The target is an Hpt domain protein from Rhodobacterales.

Target sequence: MIDWDRVRNLRDEIGADAFEEVVDLFLEEVQTEIDRLRAPREALDIEGQLHFLKGSALNLGFIAFSDLCHAGEAAAAAGQGGRVDLTEILCCFEQSKAAFLAGLTAEVMAA

Starting nanobody, numbered sequentially along the chain: EVQLVESGGGLVQPGRSLTLSCAASGFTVSLYIMGWYRQAPGKQRELVAAILKERIKYIDSVRGRFTISRDNAKNSIYLQMNSLRPEDTALYYCARLWGFEDSEDNVAYWGQGTQVTVSS

Predicted starting complex, target first:
């Protein structure tokens, strides 16, 4: 669900002193975009929104969620955006976020 | 709406200098990882430099010649390019980034690009 090696790599790249602030900003932006996905399907730019979520999710280590975003982005690019299971994507995000927050201290910050 | 607008590209002789500018709107540059990518003819886009607060990264081929900087009052970043070489010829993109690693998946937003051509 969470790739903690990637999360630790992010911490090492940006520095331990900036890490917490950057993670908070990333989570806020991802949550905002997730909330936009709850709009009526005809108002969505599914391909563009899932592309954004894929990149941000990958750096937060949300590997299962990023894989779903990648698959949905590909489907939308092929003209099959109406078949993308947004409920599954949203559910996976909530599970990933809960796992990330539950494990963040033990896996990354306590060291 | 997030927008990144590059300027300052052009045709210059080897050994000369250029300064690229990127004006950002829709967000505050000082709060995010910002950087420059470039795409040489026939190549993949590659990271050139990135900045967050005091943390700065350059790829080896530009270290000592290029300087990335940020002007928070103008909500802009810059790339000062000195001692330009023909191999620096590329389309240069301003980017807001999710990380410092050289990967297009780390790019949250791309600018449109500004062309730099270094030729006799």

All structures and effects on binding described here are computed predictions, and none has been tested by experiment.

## Trial 1: R96Y + N106T

For the R96Y + N106T variant, predicted binding shows a large loss relative to the starting design. Both positions are in the binder's CDR3, where R96 forms a salt bridge with target E29 and N106 hydrogen bonds to target N59. The variant has no reliable placement on the target. Losing the positive charge opposite E29 is a plausible cause, though the two mutations cannot be separated.

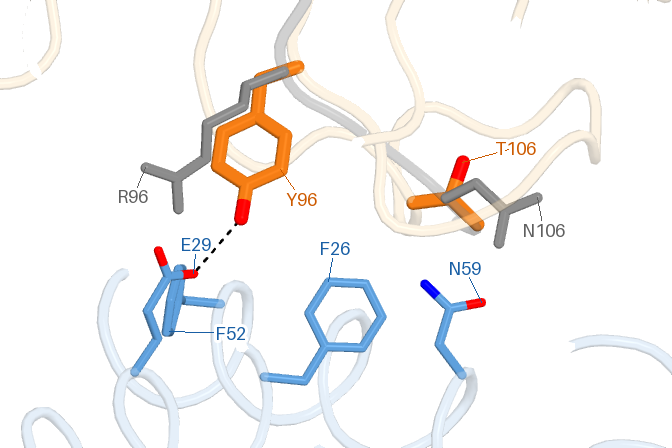
R96Y + N106T near target F26, E29, F52 and N59, with old side chains in gray, new ones in orange and target residues in blue. Dashes in these pictures mark polar contacts in a single prediction; the text follows the consensus of the predictions, so the two can differ.

## Trial 2: K53E + G99Y + F100L

Introduced into the starting design, K53E + G99Y + F100L is a major setback for predicted binding. K53 in CDR2 normally pairs with target E21, which a glutamate would probably repel. In CDR3, tyrosine adds bulk where G99 grazes target E13 and N59, and leucine replaces a ring lying against target E13 and I14. The modeled complex is too uncertain to show what the new side chains do.

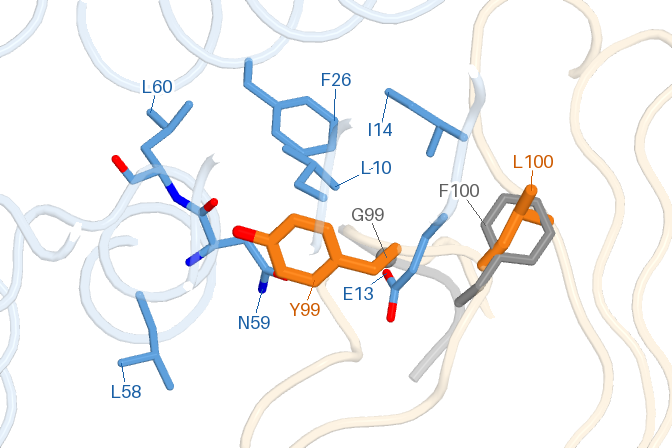
G99Y + F100L, with the variant laid onto the earlier pose, near target L10, E13, I14, F26, L58, N59 and L60.

## Trial 3: L52V

L52V in the binder is expected to raise affinity for the target. This CDR2 position rests against target I14 with either side chain, while binder F100 loses its backbone hydrogen bond to target E13. Valine keeps the contact hydrophobic with less bulk, but the contacts do not explain the gain. The variant becomes the current lead.

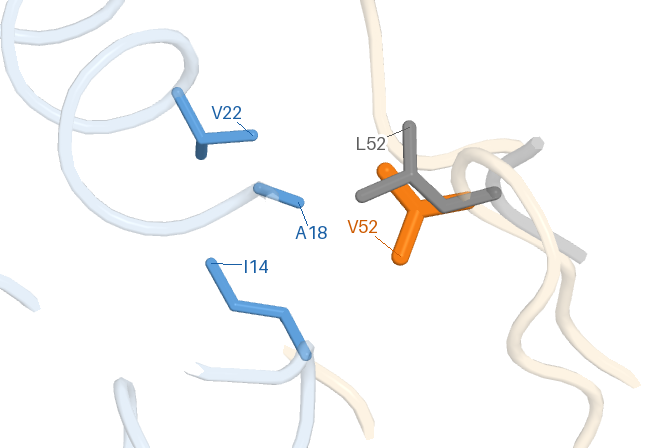
L52V beside target I14, A18 and V22.

## Trial 4: L31Y + R55L + D105E

With L31Y + R55L + D105E, the binder is predicted to fall far short of the current lead. L31 in CDR1 only skims the target, but R55 in CDR2 hydrogen bonds to the backbone of target D12, and D105 in CDR3 pairs with target K54. No convincing complex emerges. Glutamate preserves the charge at 105, whereas leucine cannot make side-chain hydrogen bonds, so R55L is a reasonable suspect.

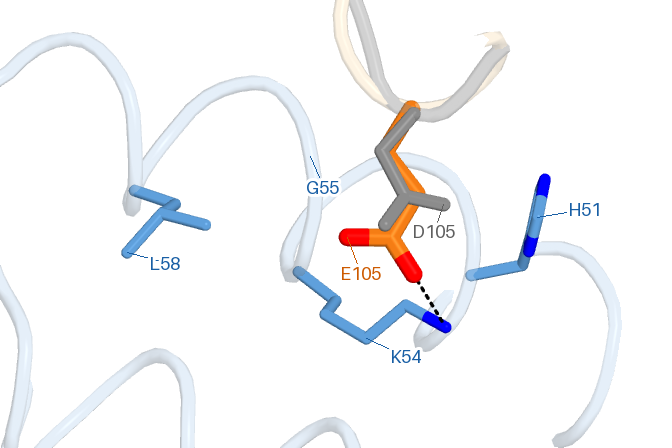
D105E near target H51, K54, G55 and L58.

## Trial 5: L31K + G99S

For L31K + G99S, the result is a gain in predicted binding over the current lead. Serine turns glycine's glancing contact with target N59 into a hydrogen bond, while K31, like the leucine before it, only brushes the target. Binder Y32 also settles against target L25, and F100 regains its backbone bond to target E13. A small hydroxyl side chain suits the asparagine's amide, although either mutation could contribute. Both carry forward.

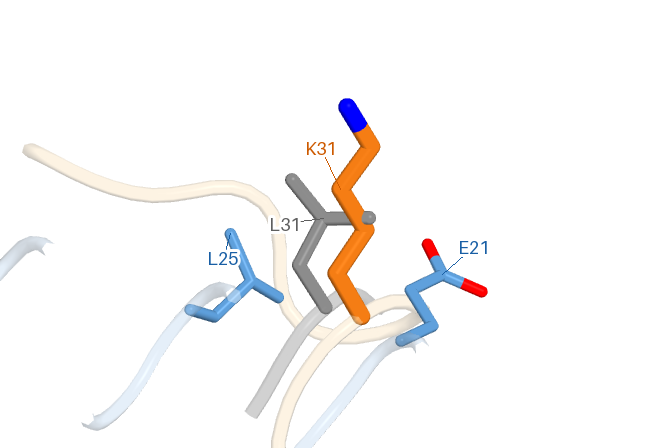
L31K beside target E21 and L25.

## Trial 6: Y32M

Introduced into this binder, Y32M is a predicted improvement for binding and joins the current lead. Both side chains reach from CDR1 to target L25, and elsewhere binder F100 loses its packing against target I14. Flexible, nonpolar methionine may fit the leucine better than a rigid ring does, but the contacts alone give no clear reason.

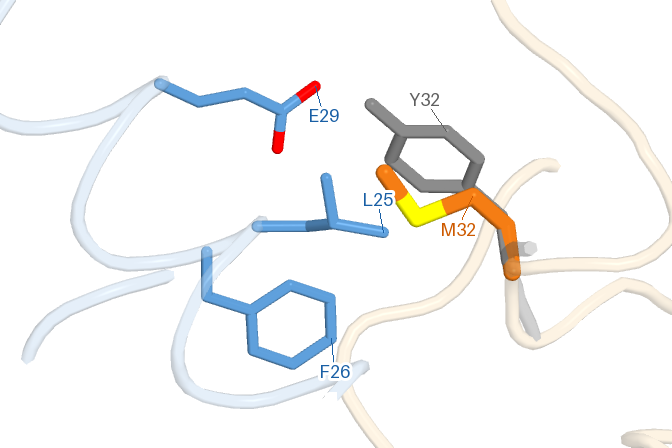
Y32M near target L25, F26 and E29.

## Trial 7: R96S + S99D

R96S + S99D is expected to lower affinity sharply. The salt bridge from binder R96 to target E29 disappears, and S96 finds no lasting partner. D99 still reaches target N59, through a backbone hydrogen bond, but the nanobody docks differently. Removing a positive charge while adding a negative one probably suits this acidic surface poorly.

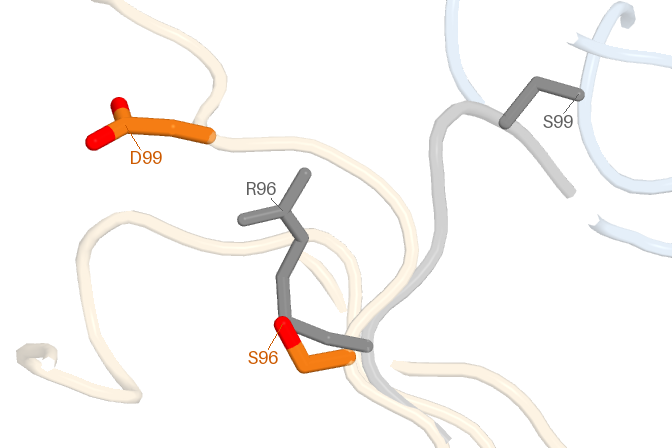
R96S + S99D, with the old binder laid onto the new pose and no target residue close enough to draw.

## Trial 8: R55F + S99Q + A108F

With R55F + S99Q + A108F, the binder underperforms the current lead by a wide margin in predicted binding. Phenylalanine cannot reproduce the hydrogen bonds from R55 to the backbone of target D12 and E13. In CDR3, glutamine lengthens the side chain facing target N59, and a large ring replaces an alanine that just reaches target F52. Lost bonds and crowding are both possible, but the variant's position is too uncertain to tell.

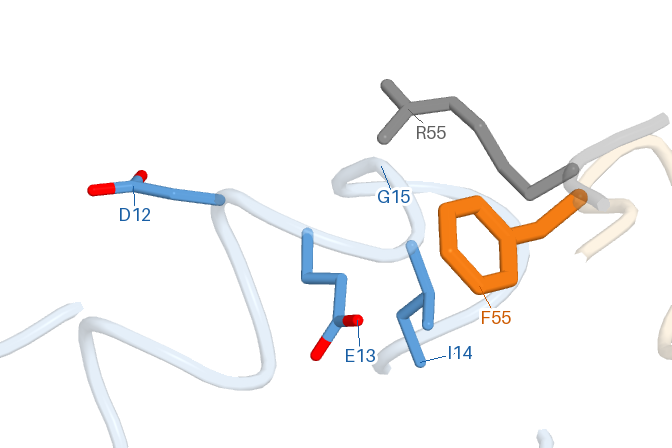
R55F beside target D12, E13, I14 and G15.

## Trial 9: K31G + K53R + S99G

Modeled binding for K31G + K53R + S99G shows a large loss relative to the current lead. R53 keeps the contact with target A18 and adds salt bridges to target D17 and E21. However, G31 gives up packing against target L25, G99 loses the hydrogen bond to target N59, and binder I33 comes away from target V22. These losses appear to outweigh the new charge pairs.

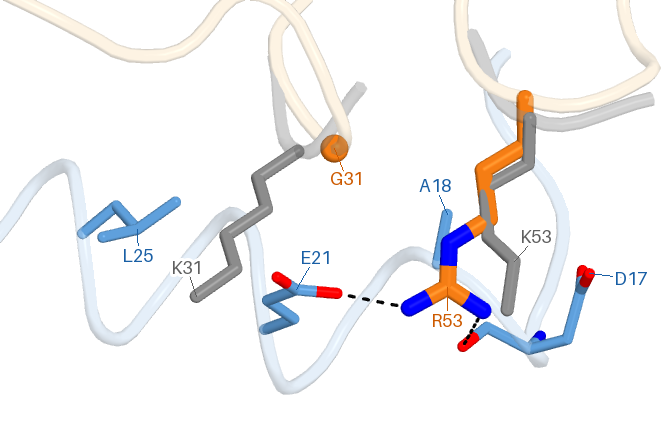
K31G + K53R near target D17, A18, E21 and L25.

## Trial 10: V52S + D105Q

In this binder, V52S + D105Q is a setback for predicted binding. Serine trades hydrophobic contact with target I14 for a hydrogen bond to the backbone of target E13. Glutamine lies against target K54 and L58 but cannot keep aspartate's salt bridge. Binder K31 gains a salt bridge to target E21, yet K31, I33 and K53 all lose packing, suggesting that the new polar contacts do not repay the lost nonpolar ones.

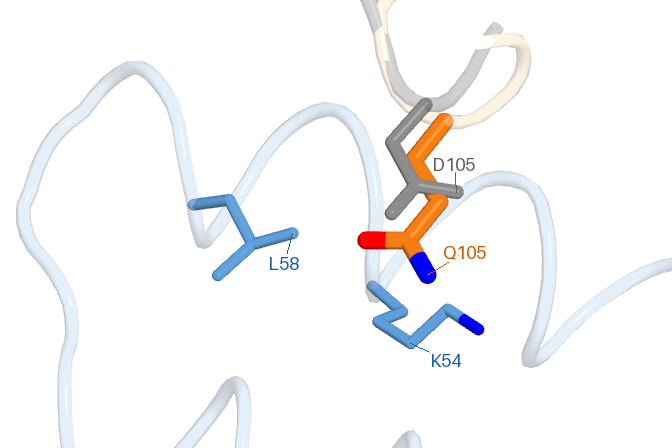
D105Q beside target K54 and L58.

## Trial 11: V52L + E101R + N106A

V52L + E101R + N106A is expected to raise affinity, and all three mutations enter the current lead. Leucine reaches target V22 as well as I14. In CDR3, E101R removes a negative charge near target E13, but swaps a salt bridge with target R6 for packing against that like-charged residue. A106 gives up hydrogen bonds to target R6 and N59.

Elsewhere, binder D105 loses its salt bridge but gains a backbone hydrogen bond to target N59, and binder Y109 gains a hydrogen bond to target E29. With so many trades, no single mutation can take the credit.

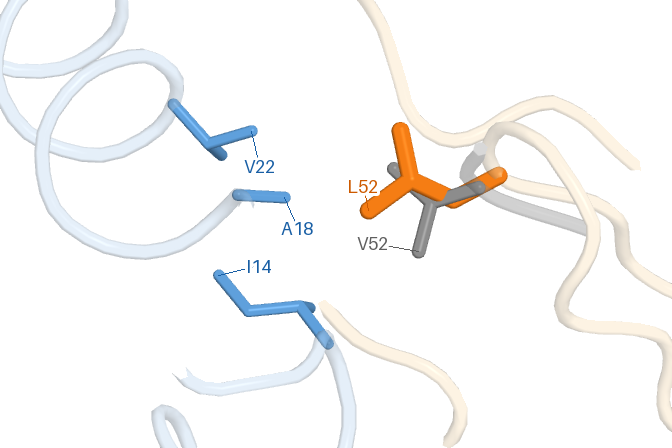
V52L near target I14, A18 and V22.

## Trial 12: M32Y + W98F + S99G

Carrying M32Y + W98F + S99G, the binder is predicted to perform far below the current lead. W98 in CDR3 nestles among target F26, F52, G55, S56 and N59, a space that phenylalanine may fill less well. The other mutations replace the methionine touching target L25 and F26 and remove the hydroxyl facing target N59. The variant finds no dependable binding arrangement.

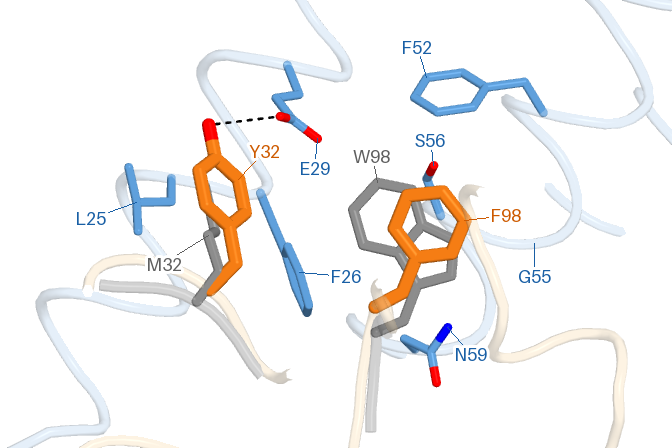
M32Y + W98F among target L25, F26, E29, F52, G55, S56 and N59.

## Trial 13: L52M + R96K + D105M

For L52M + R96K + D105M, computed binding drops far below that of the current lead. The original residues meet target I14 and V22 (L52), E29 (R96), and L58 and N59 (D105), and their replacements cannot be placed with confidence. Lysine keeps the charge at 96 but lacks arginine's broad hydrogen-bonding tip. That may matter, though either methionine could also be responsible.

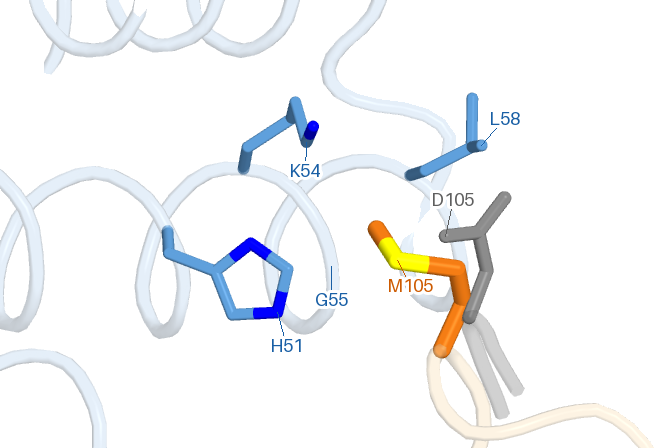
D105M near target H51, K54, G55 and L58.

## Trial 14: L52V + K53R + D105T

Introduced together, L52V + K53R + D105T improves predicted binding and gives the new current lead. R53 retains lysine's contact with target A18 and its salt bridge to target E21. T105 keeps the packing against target L58 and the backbone bond to target N59, neither of which needs a negative charge.

V52 holds on to target I14 but lets go of V22, while binder I33 gains contact with target V22 and F26, and R55 recovers its bond to the backbone of target D12. The benefit may come from these neighbors settling in.

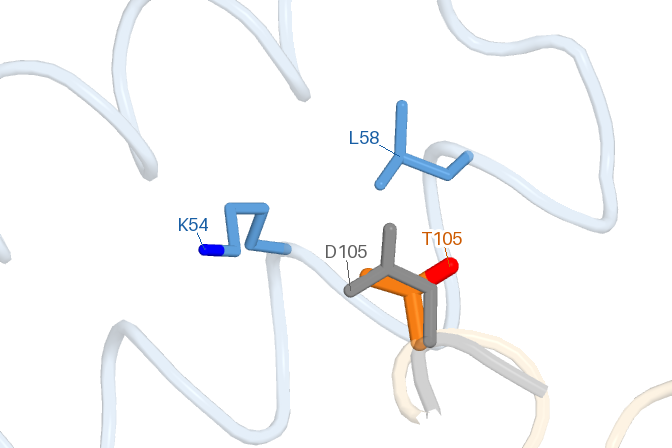
D105T beside target K54 and L58.

## Trial 15: Y109N

Y109N is expected to lower affinity greatly. At the end of CDR3, tyrosine lays its ring against target F52 and hydrogen bonds to target E29. With asparagine, no credible complex is found. The shorter side chain probably cannot do both jobs, and here the loss traces to a single mutation.

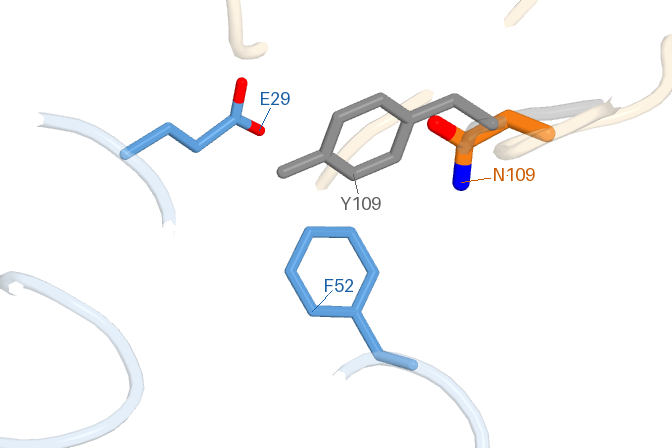
Y109N near target E29 and F52.

## Trial 16: R55K + R96D + W98F

With R55K + R96D + W98F, the binder trails far behind the current lead in predicted binding. Aspartate puts a negative charge where R96 pairs with target E29, phenylalanine shrinks the ring next to target F26 and F52, and lysine replaces the arginine bonded to the backbone of target D12. The docking is unresolved, so repulsion and poorer packing are only likely explanations.

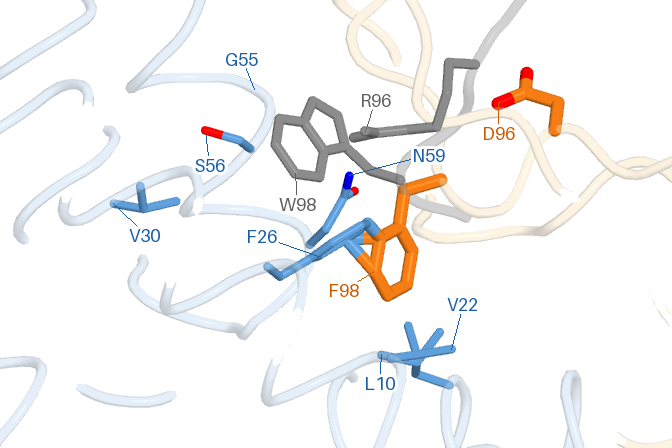
R96D + W98F near target L10, V22, F26, V30, G55, S56 and N59.

## Trial 17: W98V + S99G

For W98V + S99G, the predicted result is a large loss of binding relative to the current lead. The nanobody shifts to a different pose, where V98 touches target L10, F26 and N59 but lacks tryptophan's contacts with target F52, G55 and S56. G99 bonds to target N59 through its backbone. The smaller residues probably cannot hold CDR3 in its former place.

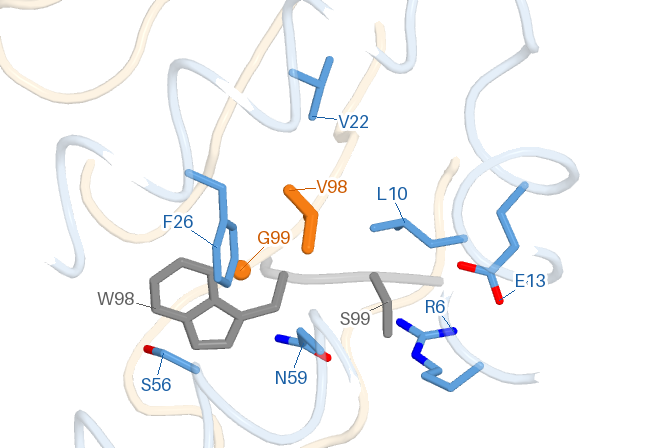
W98V + S99G among target R6, L10, E13, V22, F26, S56 and N59.

## Trial 18: S99N

Introduced alone, S99N is a severe setback for predicted binding. Serine both touches and hydrogen bonds to target N59, whereas the asparagine variant has no well-defined position on the target. Asparagine can also form hydrogen bonds, so size or geometry is the likelier problem. That fits the losses in variants carrying tyrosine, aspartate or glutamine here.

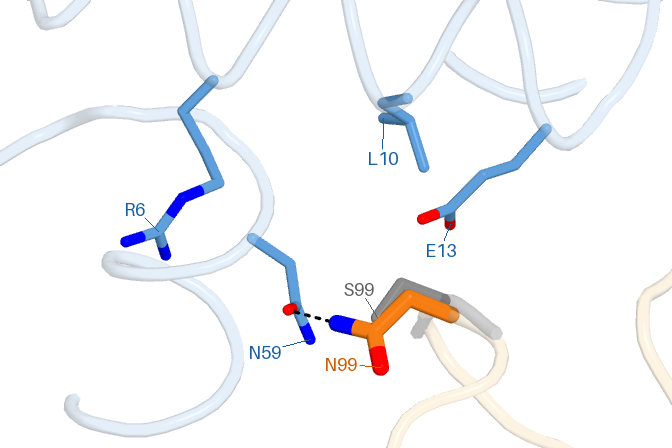
S99N near target R6, L10, E13 and N59.

## The final design

The best design comes from trial 14 and differs from the start by L31K + Y32M + L52V + K53R + G99S + E101R + D105T + N106A. Its interface is modeled with confidence, and its predicted binding is far better than that of the starting nanobody.

Final sequence: EVQLVESGGGLVQPGRSLTLSCAASGFTVSKMIMGWYRQAPGKQRELVAAIVRERIKYIDSVRGRFTISRDNAKNSIYLQMNSLRPEDTALYYCARLWSFRDSETAVAYWGQGTQVTVSS

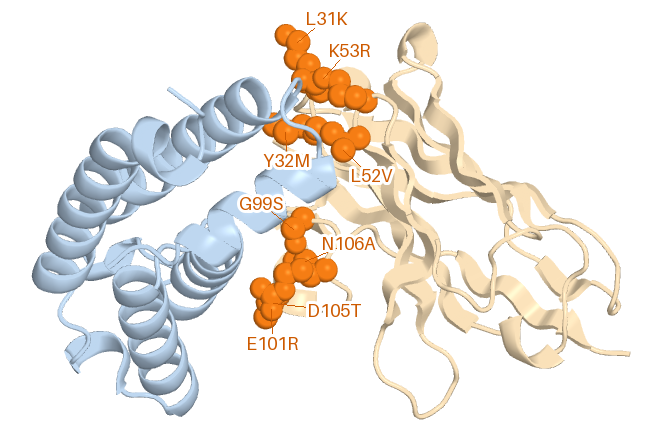
The whole final complex, with the target in pale blue, the binder in pale orange and side chains that differ from the start as orange spheres.

## What this target wants from a binder

The predictions favor an interface built around CDR3: tryptophan at 98 against target F26 and F52, arginine at 96 opposite target E29, serine at 99 bonded to target N59, and tyrosine at 109 spanning target E29 and F52. Single mutations support the choices at 99 and 109, while the evidence for 96 and 98 comes from combinations.

Around that core, they favor nonpolar contact from binder K31, M32 and I33 along target V22, L25 and F26, with valine or leucine at 52 against target I14. A positive residue at binder position 53 complements target E21, and arginine at 55 reaches the backbone of target D12. Binder position 105 can meet target L58 without carrying a charge.

The modeled losses argue against shrinking the aromatic residues at 98 and 109, going larger than serine at 99, replacing R55 or R96, and adding negative charge opposite the target's glutamates. They also caution against giving up hydrophobic packing in exchange for extra salt bridges or hydrogen bonds.